# Fitting a nanobody to ribosomal protein L7

How can a binder grip a surface where nonpolar side chains and exposed backbone lie among charged groups? Burying the nonpolar parts is favorable, but polar groups that lose water need new partners. That is the problem posed by this site, a loop and its neighboring helices on 50S ribosomal protein L7 from Clostridiaceae.

Target sequence: MSRFLSFLGITRKSGNAVLGYNKNEETLRTGRLHLLIVSKDAAQNTKEKFVKLAGEAGVPLIEDFTPYELGQALGMDEIAVVGIKDAKMAAKLLSIAGQGQENNK

Starting nanobody: DVQLVESGGGLVQPGGSLRLSCVASGFFVRFYQMGWVRQAPGKGLEWVSEISQTGTISYADSVKGRFAISRDNAKNTLYLQMNRLKPEDTAVYYCARGEPRRLRGFYAGQGTQVTVSS

Modelled complex:
């Protein structure tokens, strides 16, 4: 399991992960999300909605993972939308994801 | 510490080209909606272009077909290629993180001056 997905599991265990479409839509509108993760296989209307909402809120978005990968990290079968409520944990996830980007070649 | 540094402005004749750069630090540009806004002398802000977190690109009508936004994630840099420049393109150009189309709720750098004059 990647470093990103391992740390994602910690965010749920600590109560800092927001799970699923409806909860993330609500939480994003209150300004309480610091990172949004949308699976790369999510339905087009789900992607468009959350890209728009995250853009309006200035919230970073990651779509690098399948619903299965996200589900396994969180102790579930599959999940399409995950948000992070804690600023420091979100920053850590973004750092891990960005460092992996630098190593892509 | 979040920082955006624009460069690449200058004086150019009508019909010329310039490429603006915006180097970001403190965050990775590929995860954020990014864009360009400009301010002509004595005027308010005008939205120019944006690129979404997923790479979807939009332009103001006044620049479509002449300007091209892009990013280089490895260099953490946003670009604006400006072609067929006109005097009305004269402005300070700002790189922005957030929702620049609404002309609010975004973080911007100090800007770079573009002057299009004979």

All structures and outcomes come from a model's assessment of the interface, not from experiments. Numbering is sequential along each chain, with no antibody scheme, and residues belong to the binder unless marked as the target's. Each candidate is compared with the parent sequence, the best design so far.

## F28->S, Q33->R, T54->G and P100->I

Q: What do these replacements do together?

A: The predicted effect is negative. In the parent sequence, F28 rests against target G98, Q33 against target G55, and T54 against target V51 and E63, while P100 has no steady partner. The candidate cannot be placed reliably, and no single replacement can be blamed.

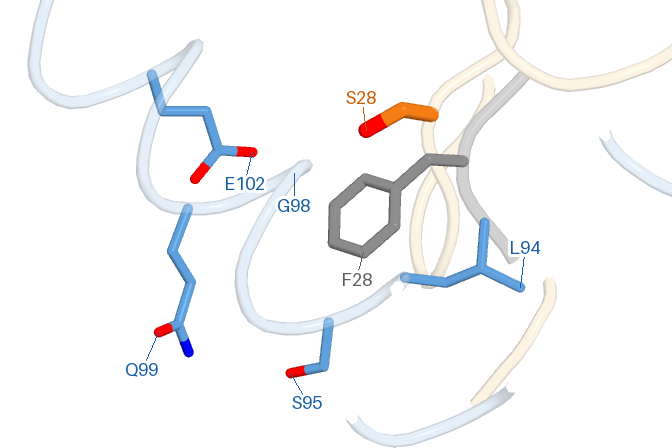
F28->S near target G98 and Q99, with the old side chain gray, the new one orange and target residues blue. Throughout, dashed lines are the polar contacts of just the one model drawn; only those that persist from model to model count as bonds in the text.

## Y32->P

Q: How does proline compare with tyrosine here?

A: It scores far below the parent sequence. Y32 lies against target P60, whereas the candidate has no dependable binding position. Proline removes the aromatic ring and constrains the backbone, and either could matter.

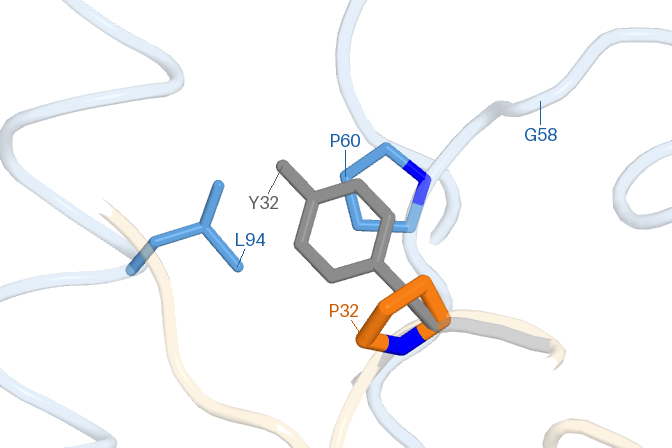
Y32->P, overlaid on the parent's pose, near target G58, P60 and L94.

## Y32->W

Q: What about tryptophan at the same position?

A: The modelled interface improves, and W32 is carried forward. The contact with target P60 persists, and neighboring Q33 gains a hydrogen bond to the backbone of target G55. Aromatic faces suit proline rings, and the broader indole may cover this one better.

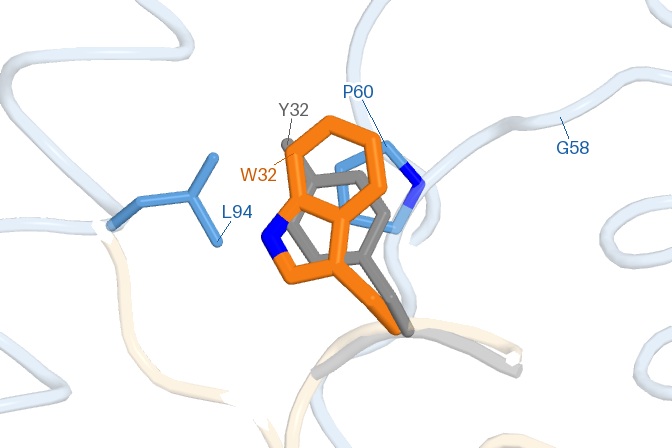
Y32->W beside target G58, P60 and L94.

## Q33->N

Q: What follows from shortening this amide side chain?

A: The candidate is a poorer predicted binder. Q33 touches target G55 and hydrogen-bonds to its backbone, but N33 only grazes it. Asparagine, one methylene shorter, probably lacks the reach.

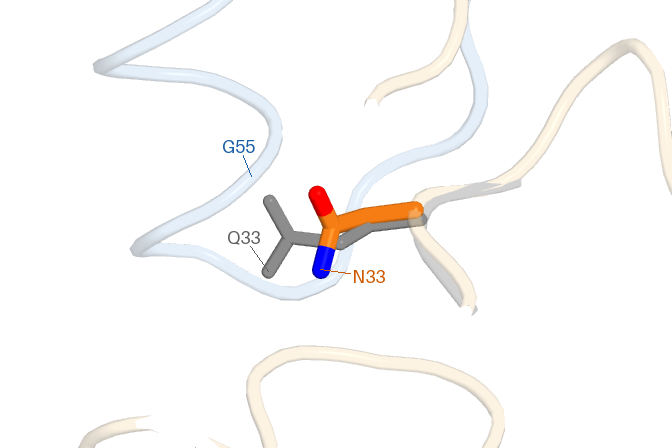
Q33->N beside target G55.

## F28->Y, T54->H, I57->T and E99->N

Q: How does this combination fare?

A: It scores above the parent sequence, and all four replacements are kept. H54 retains threonine's contacts with target V51 and E63 and adds a hydrogen bond to that glutamate. N99 stays against target E56 and now bonds to its backbone, perhaps also relieving repulsion between two acids. Position 28 still meets target G98, and position 57 still has no steady contact. The new bonds plausibly help, though this candidate isolates neither.

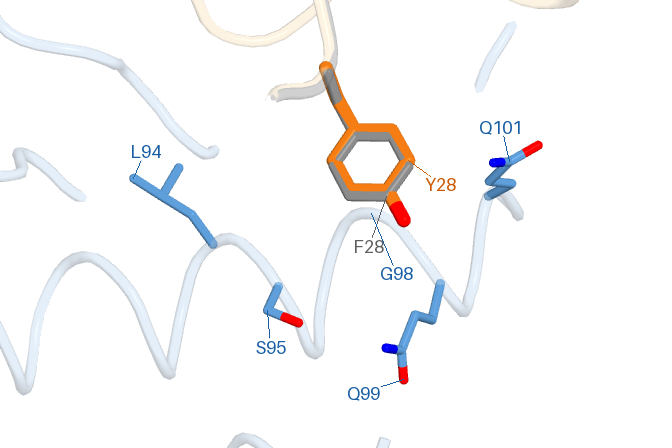
F28->Y near target S95, G98 and Q101.

## W32->M

Q: What happens when a flexible nonpolar chain replaces the indole?

A: The modelled interface deteriorates sharply. M32 still reaches target P60 and also touches target V59, but N99 loses its bond to the backbone of target E56. Nonpolar contact alone seems insufficient without a flat, rigid ring.

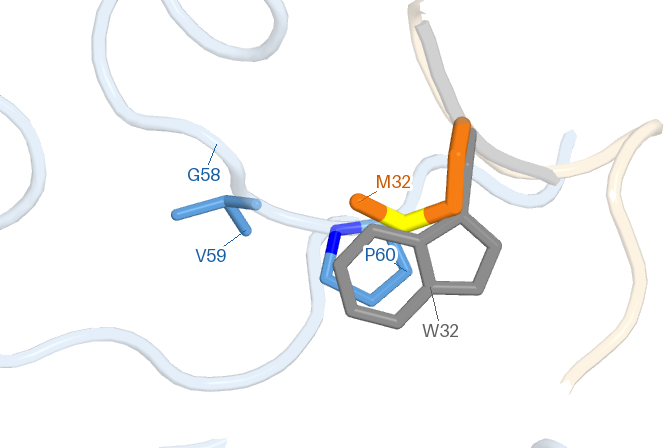
W32->M beside target G58, V59 and P60.

## W32->Q

Q: How does a polar amide do here?

A: It is far inferior by the score, so W32 stays. The model finds no convincing placement, consistent with target P60 favoring an aromatic partner.

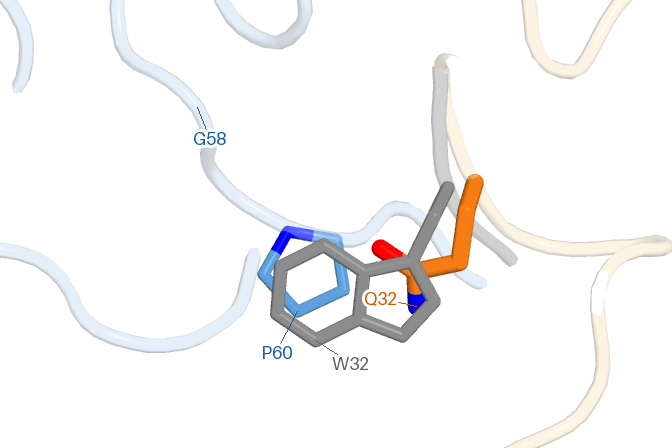
W32->Q, overlaid on the parent's pose, near target G58 and P60.

## R30->Y, S52->A, Q53->I and R104->I

Q: What comes of making these positions less polar?

A: The prediction is about unchanged, and the parent sequence stays. R30's salt bridge to target D64 and bond to the backbone of target A97 give way to a tyrosine contact with target Q101. A52 loses serine's faint touch on target V51, I53 keeps the contact with target L61, and position 104 moves from target G31 to target A57. Elsewhere, Y28 gains a hydrogen bond to target E102, while R102 loses one to the backbone of target E56. Gains and losses may cancel.

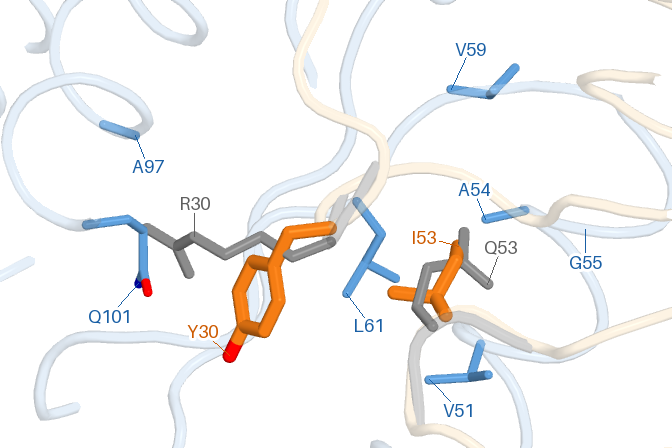
Q53->I and R30->Y with target V51, L61, A97 and Q101.

## Q33->R, S52->T, H54->T and N99->E

Q: What results when two new residues accompany two reversions?

A: The candidate scores below the parent sequence. R33 stays on target G55 and bonds to the backbone of target V51, a residue T52 meets more fully than serine does. However, T54 loses target E63, and both E99 and R102 lack the parent's bonds to the backbone of target E56. These losses may outweigh the gains.

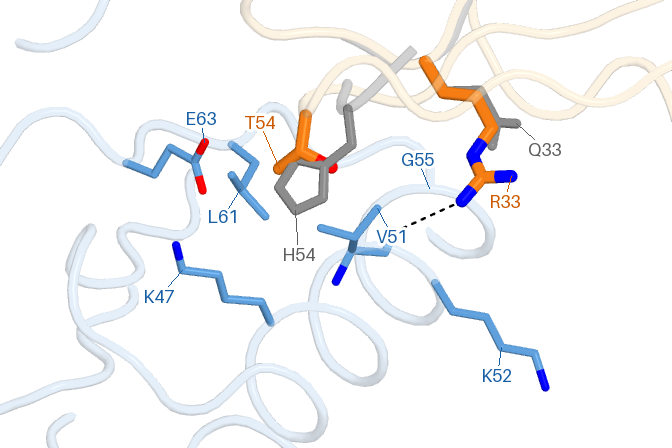
H54->T and Q33->R with target V51, G55 and E63.

## R30->Y

Q: What does this replacement do alone?

A: The predicted effect is strongly negative. Without arginine's links to target D64 and A97, no reliable binding arrangement emerges. The same tyrosine is tolerated alongside S52->A, Q53->I and R104->I, so those replacements apparently compensate, though the contacts do not establish how.

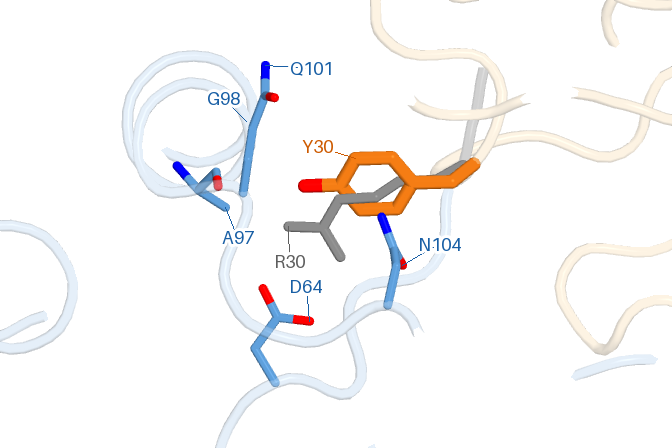
R30->Y, overlaid on the parent's pose, near target D64, A97 and Q101.

## S52->N

Q: How does asparagine compare with the smaller serine?

A: It gives a better predicted binder, which becomes the parent sequence. S52 only brushes target V51, whereas N52 settles against it, and Q53 now reaches it too. No new hydrogen bond appears, so closer packing is the likely benefit.

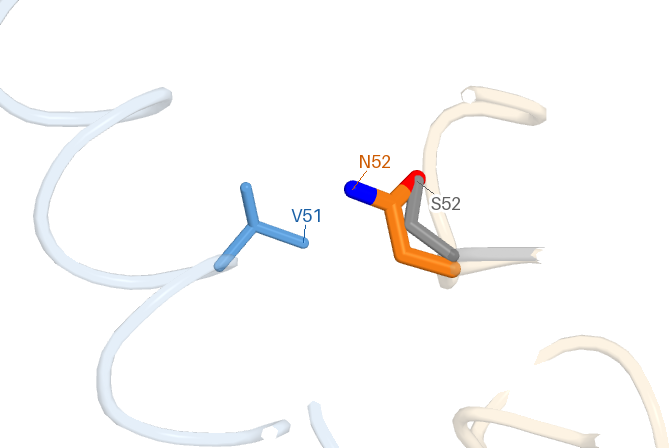
S52->N beside target V51.

## Y28->L, R30->S, F31->W and N52->H

Q: What is the effect of changing these contact residues together?

A: The candidate scores far below the parent sequence. It cannot be positioned with confidence, leaving the new contacts unknown. In the parent, Y28 meets target G98, R30 pairs with target D64, N52 touches target V51, and F31 nestles among target I62, L94, A97 and G98. Losing the salt bridge or crowding F31's niche could contribute.

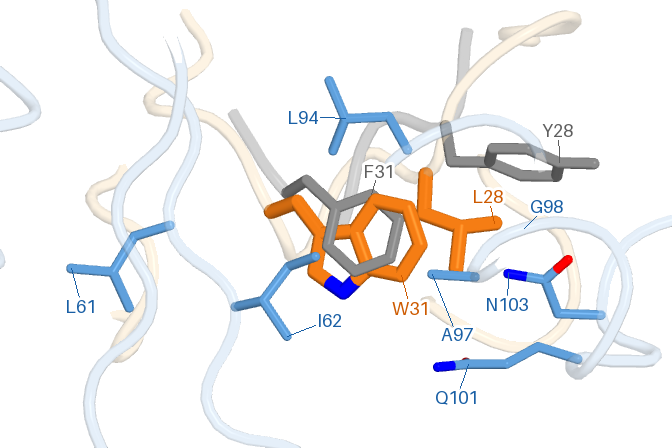
F31->W and Y28->L with target I62, L94, A97 and G98.

## H54->T

Q: What if only position 54 reverts?

A: The modelled interface deteriorates. H54 spans target K47, V51 and E63 and hydrogen-bonds to the glutamate, while T54 reaches only the valine. Q53 also trades its contact with target V51 for a bond to the backbone of target V59. Histidine thus contributes in its own right, probably through reach and polarity.

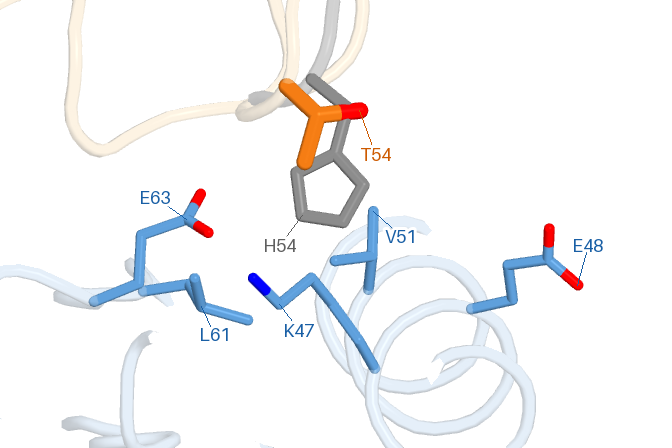
H54->T near target K47, V51 and E63.

## Y28->F

Q: Does removing the hydroxyl change anything?

A: The candidate scores about level, and Y28 is retained. Both rings lie against target G98, with phenylalanine also touching target Q99. Glycine leaves the helix surface open to a ring, and the hydroxyl appears dispensable.

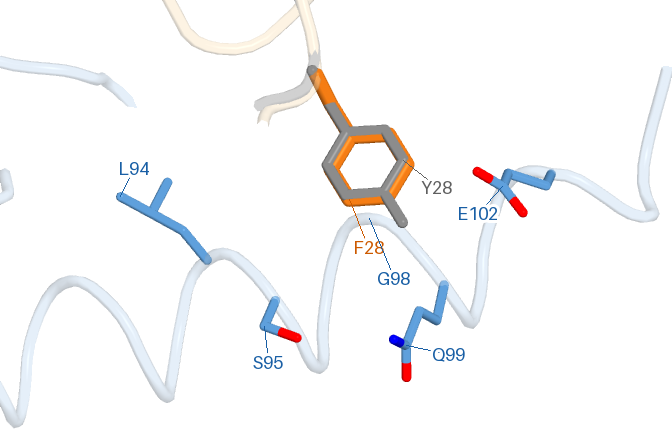
Y28->F near target G98 and Q99.

## F31->V, H54->L, R102->Y and R104->E

Q: How does the design respond to replacing two rings and two arginines?

A: It becomes a much poorer predicted binder. V31 keeps the backbone bond to target L61 and contacts with target I62 and L94, but loses target A97 and G98. L54 keeps histidine's neighbors without bonding to target E63. E104 loses arginine's bond to the backbone of target G31, and position 102 still only skims target E56. Elsewhere, N99 gains a bond to the backbone of target G55, while Q33 and Q53 lose contacts. The cost cannot be assigned to one replacement.

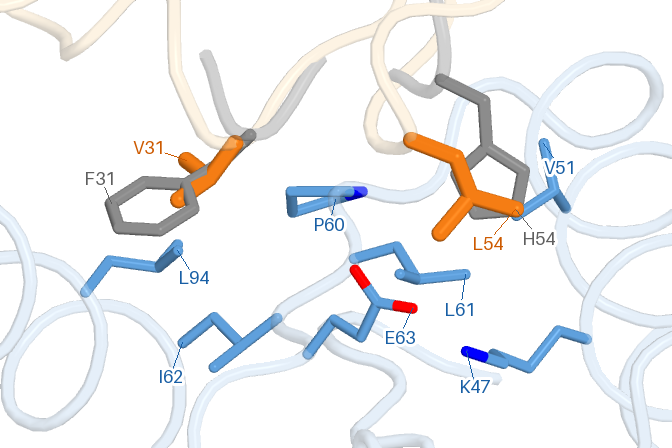
F31->V and H54->L with target V51, I62, E63 and L94.

## F31->I

Q: What does a branched aliphatic residue do here on its own?

A: The result is far inferior by the score. I31 preserves the backbone bond to target L61 and touches target P60 and I62, but misses target L94, A97 and G98. R30 also loses its bond to target A97. Phenylalanine appears to bridge the target's loop and helix, a gap isoleucine cannot span.

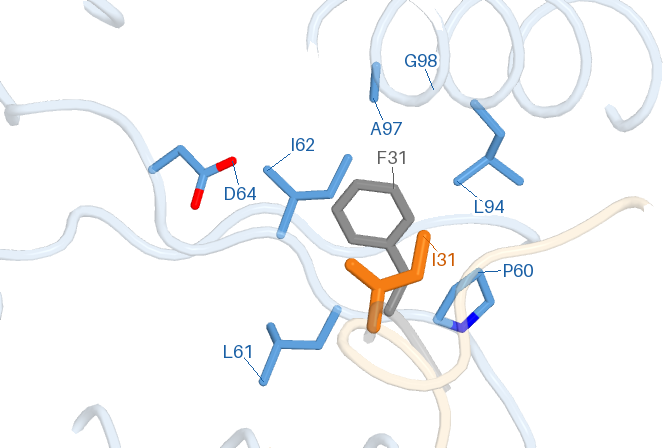
F31->I among target P60, I62, L94, A97 and G98.

## R104->Q

Q: What happens without this positive charge?

A: The predicted effect is roughly neutral, and R104 stays. Its bond to the backbone of target G31 gives way to glancing contacts with target G31 and H34, suggesting that the bond contributes little.

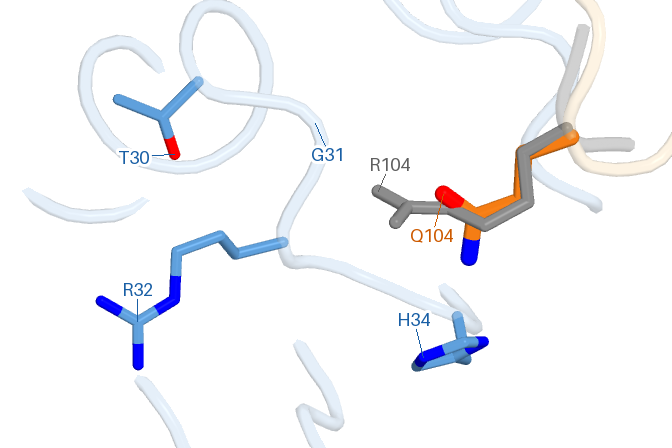
R104->Q near target G31 and H34.

## Q53->P

Q: How does proline fare at this position?

A: It scores about the same, leaving the parent sequence in place. Like glutamine, P53 lies against target V51 and L61, and R30 adds a contact with target Q101. These nonpolar neighbors of position 53 seem not to need its amide.

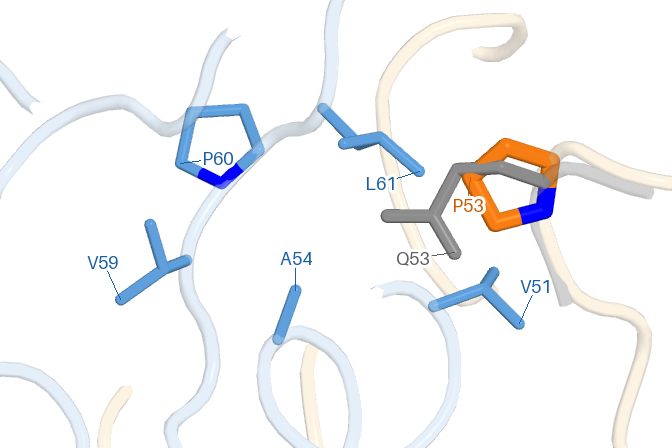
Q53->P beside target V51 and L61.

## The resulting design

The best design is the candidate that introduces S52->N. It also carries F28->Y, Y32->W, T54->H, I57->T and E99->N, and scores far above the start, with a confidently predicted interface.

Final sequence: DVQLVESGGGLVQPGGSLRLSCVASGFYVRFWQMGWVRQAPGKGLEWVSEINQHGTTSYADSVKGRFAISRDNAKNTLYLQMNRLKPEDTAVYYCARGNPRRLRGFYAGQGTQVTVSS

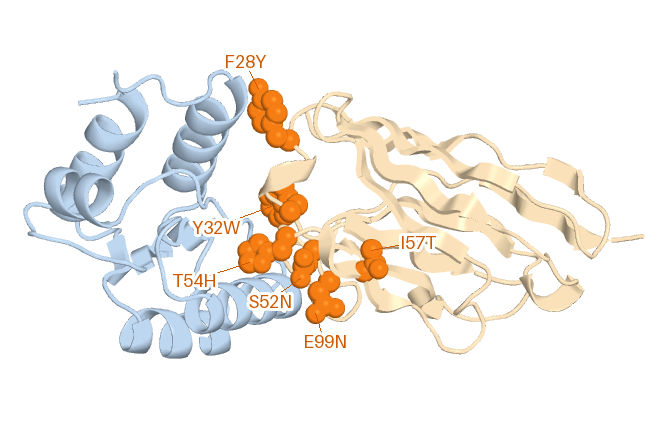
The final complex, with the target pale blue, the binder pale orange and side chains that differ from the start as orange spheres.

## What this target wants

The predictions favor an aromatic center. F31 pairs its backbone with target L61 while its ring reaches target I62, L94, A97 and G98, and W32 covers target P60. Beside them, R30 supplies a positive charge for target D64.

Around this center, they favor polar side chains with enough reach: Q33 at target G55, N52 at target V51, and H54 bonding to target E63. Neutral N99 appears to suit target E56, although it is never tested alone. Positions 28, 53 and 104 tolerate the single replacements tried.

The predictions argue against nonaromatic residues at 31 or 32, shorter side chains at 33 or 54, and giving up R30 without compensation.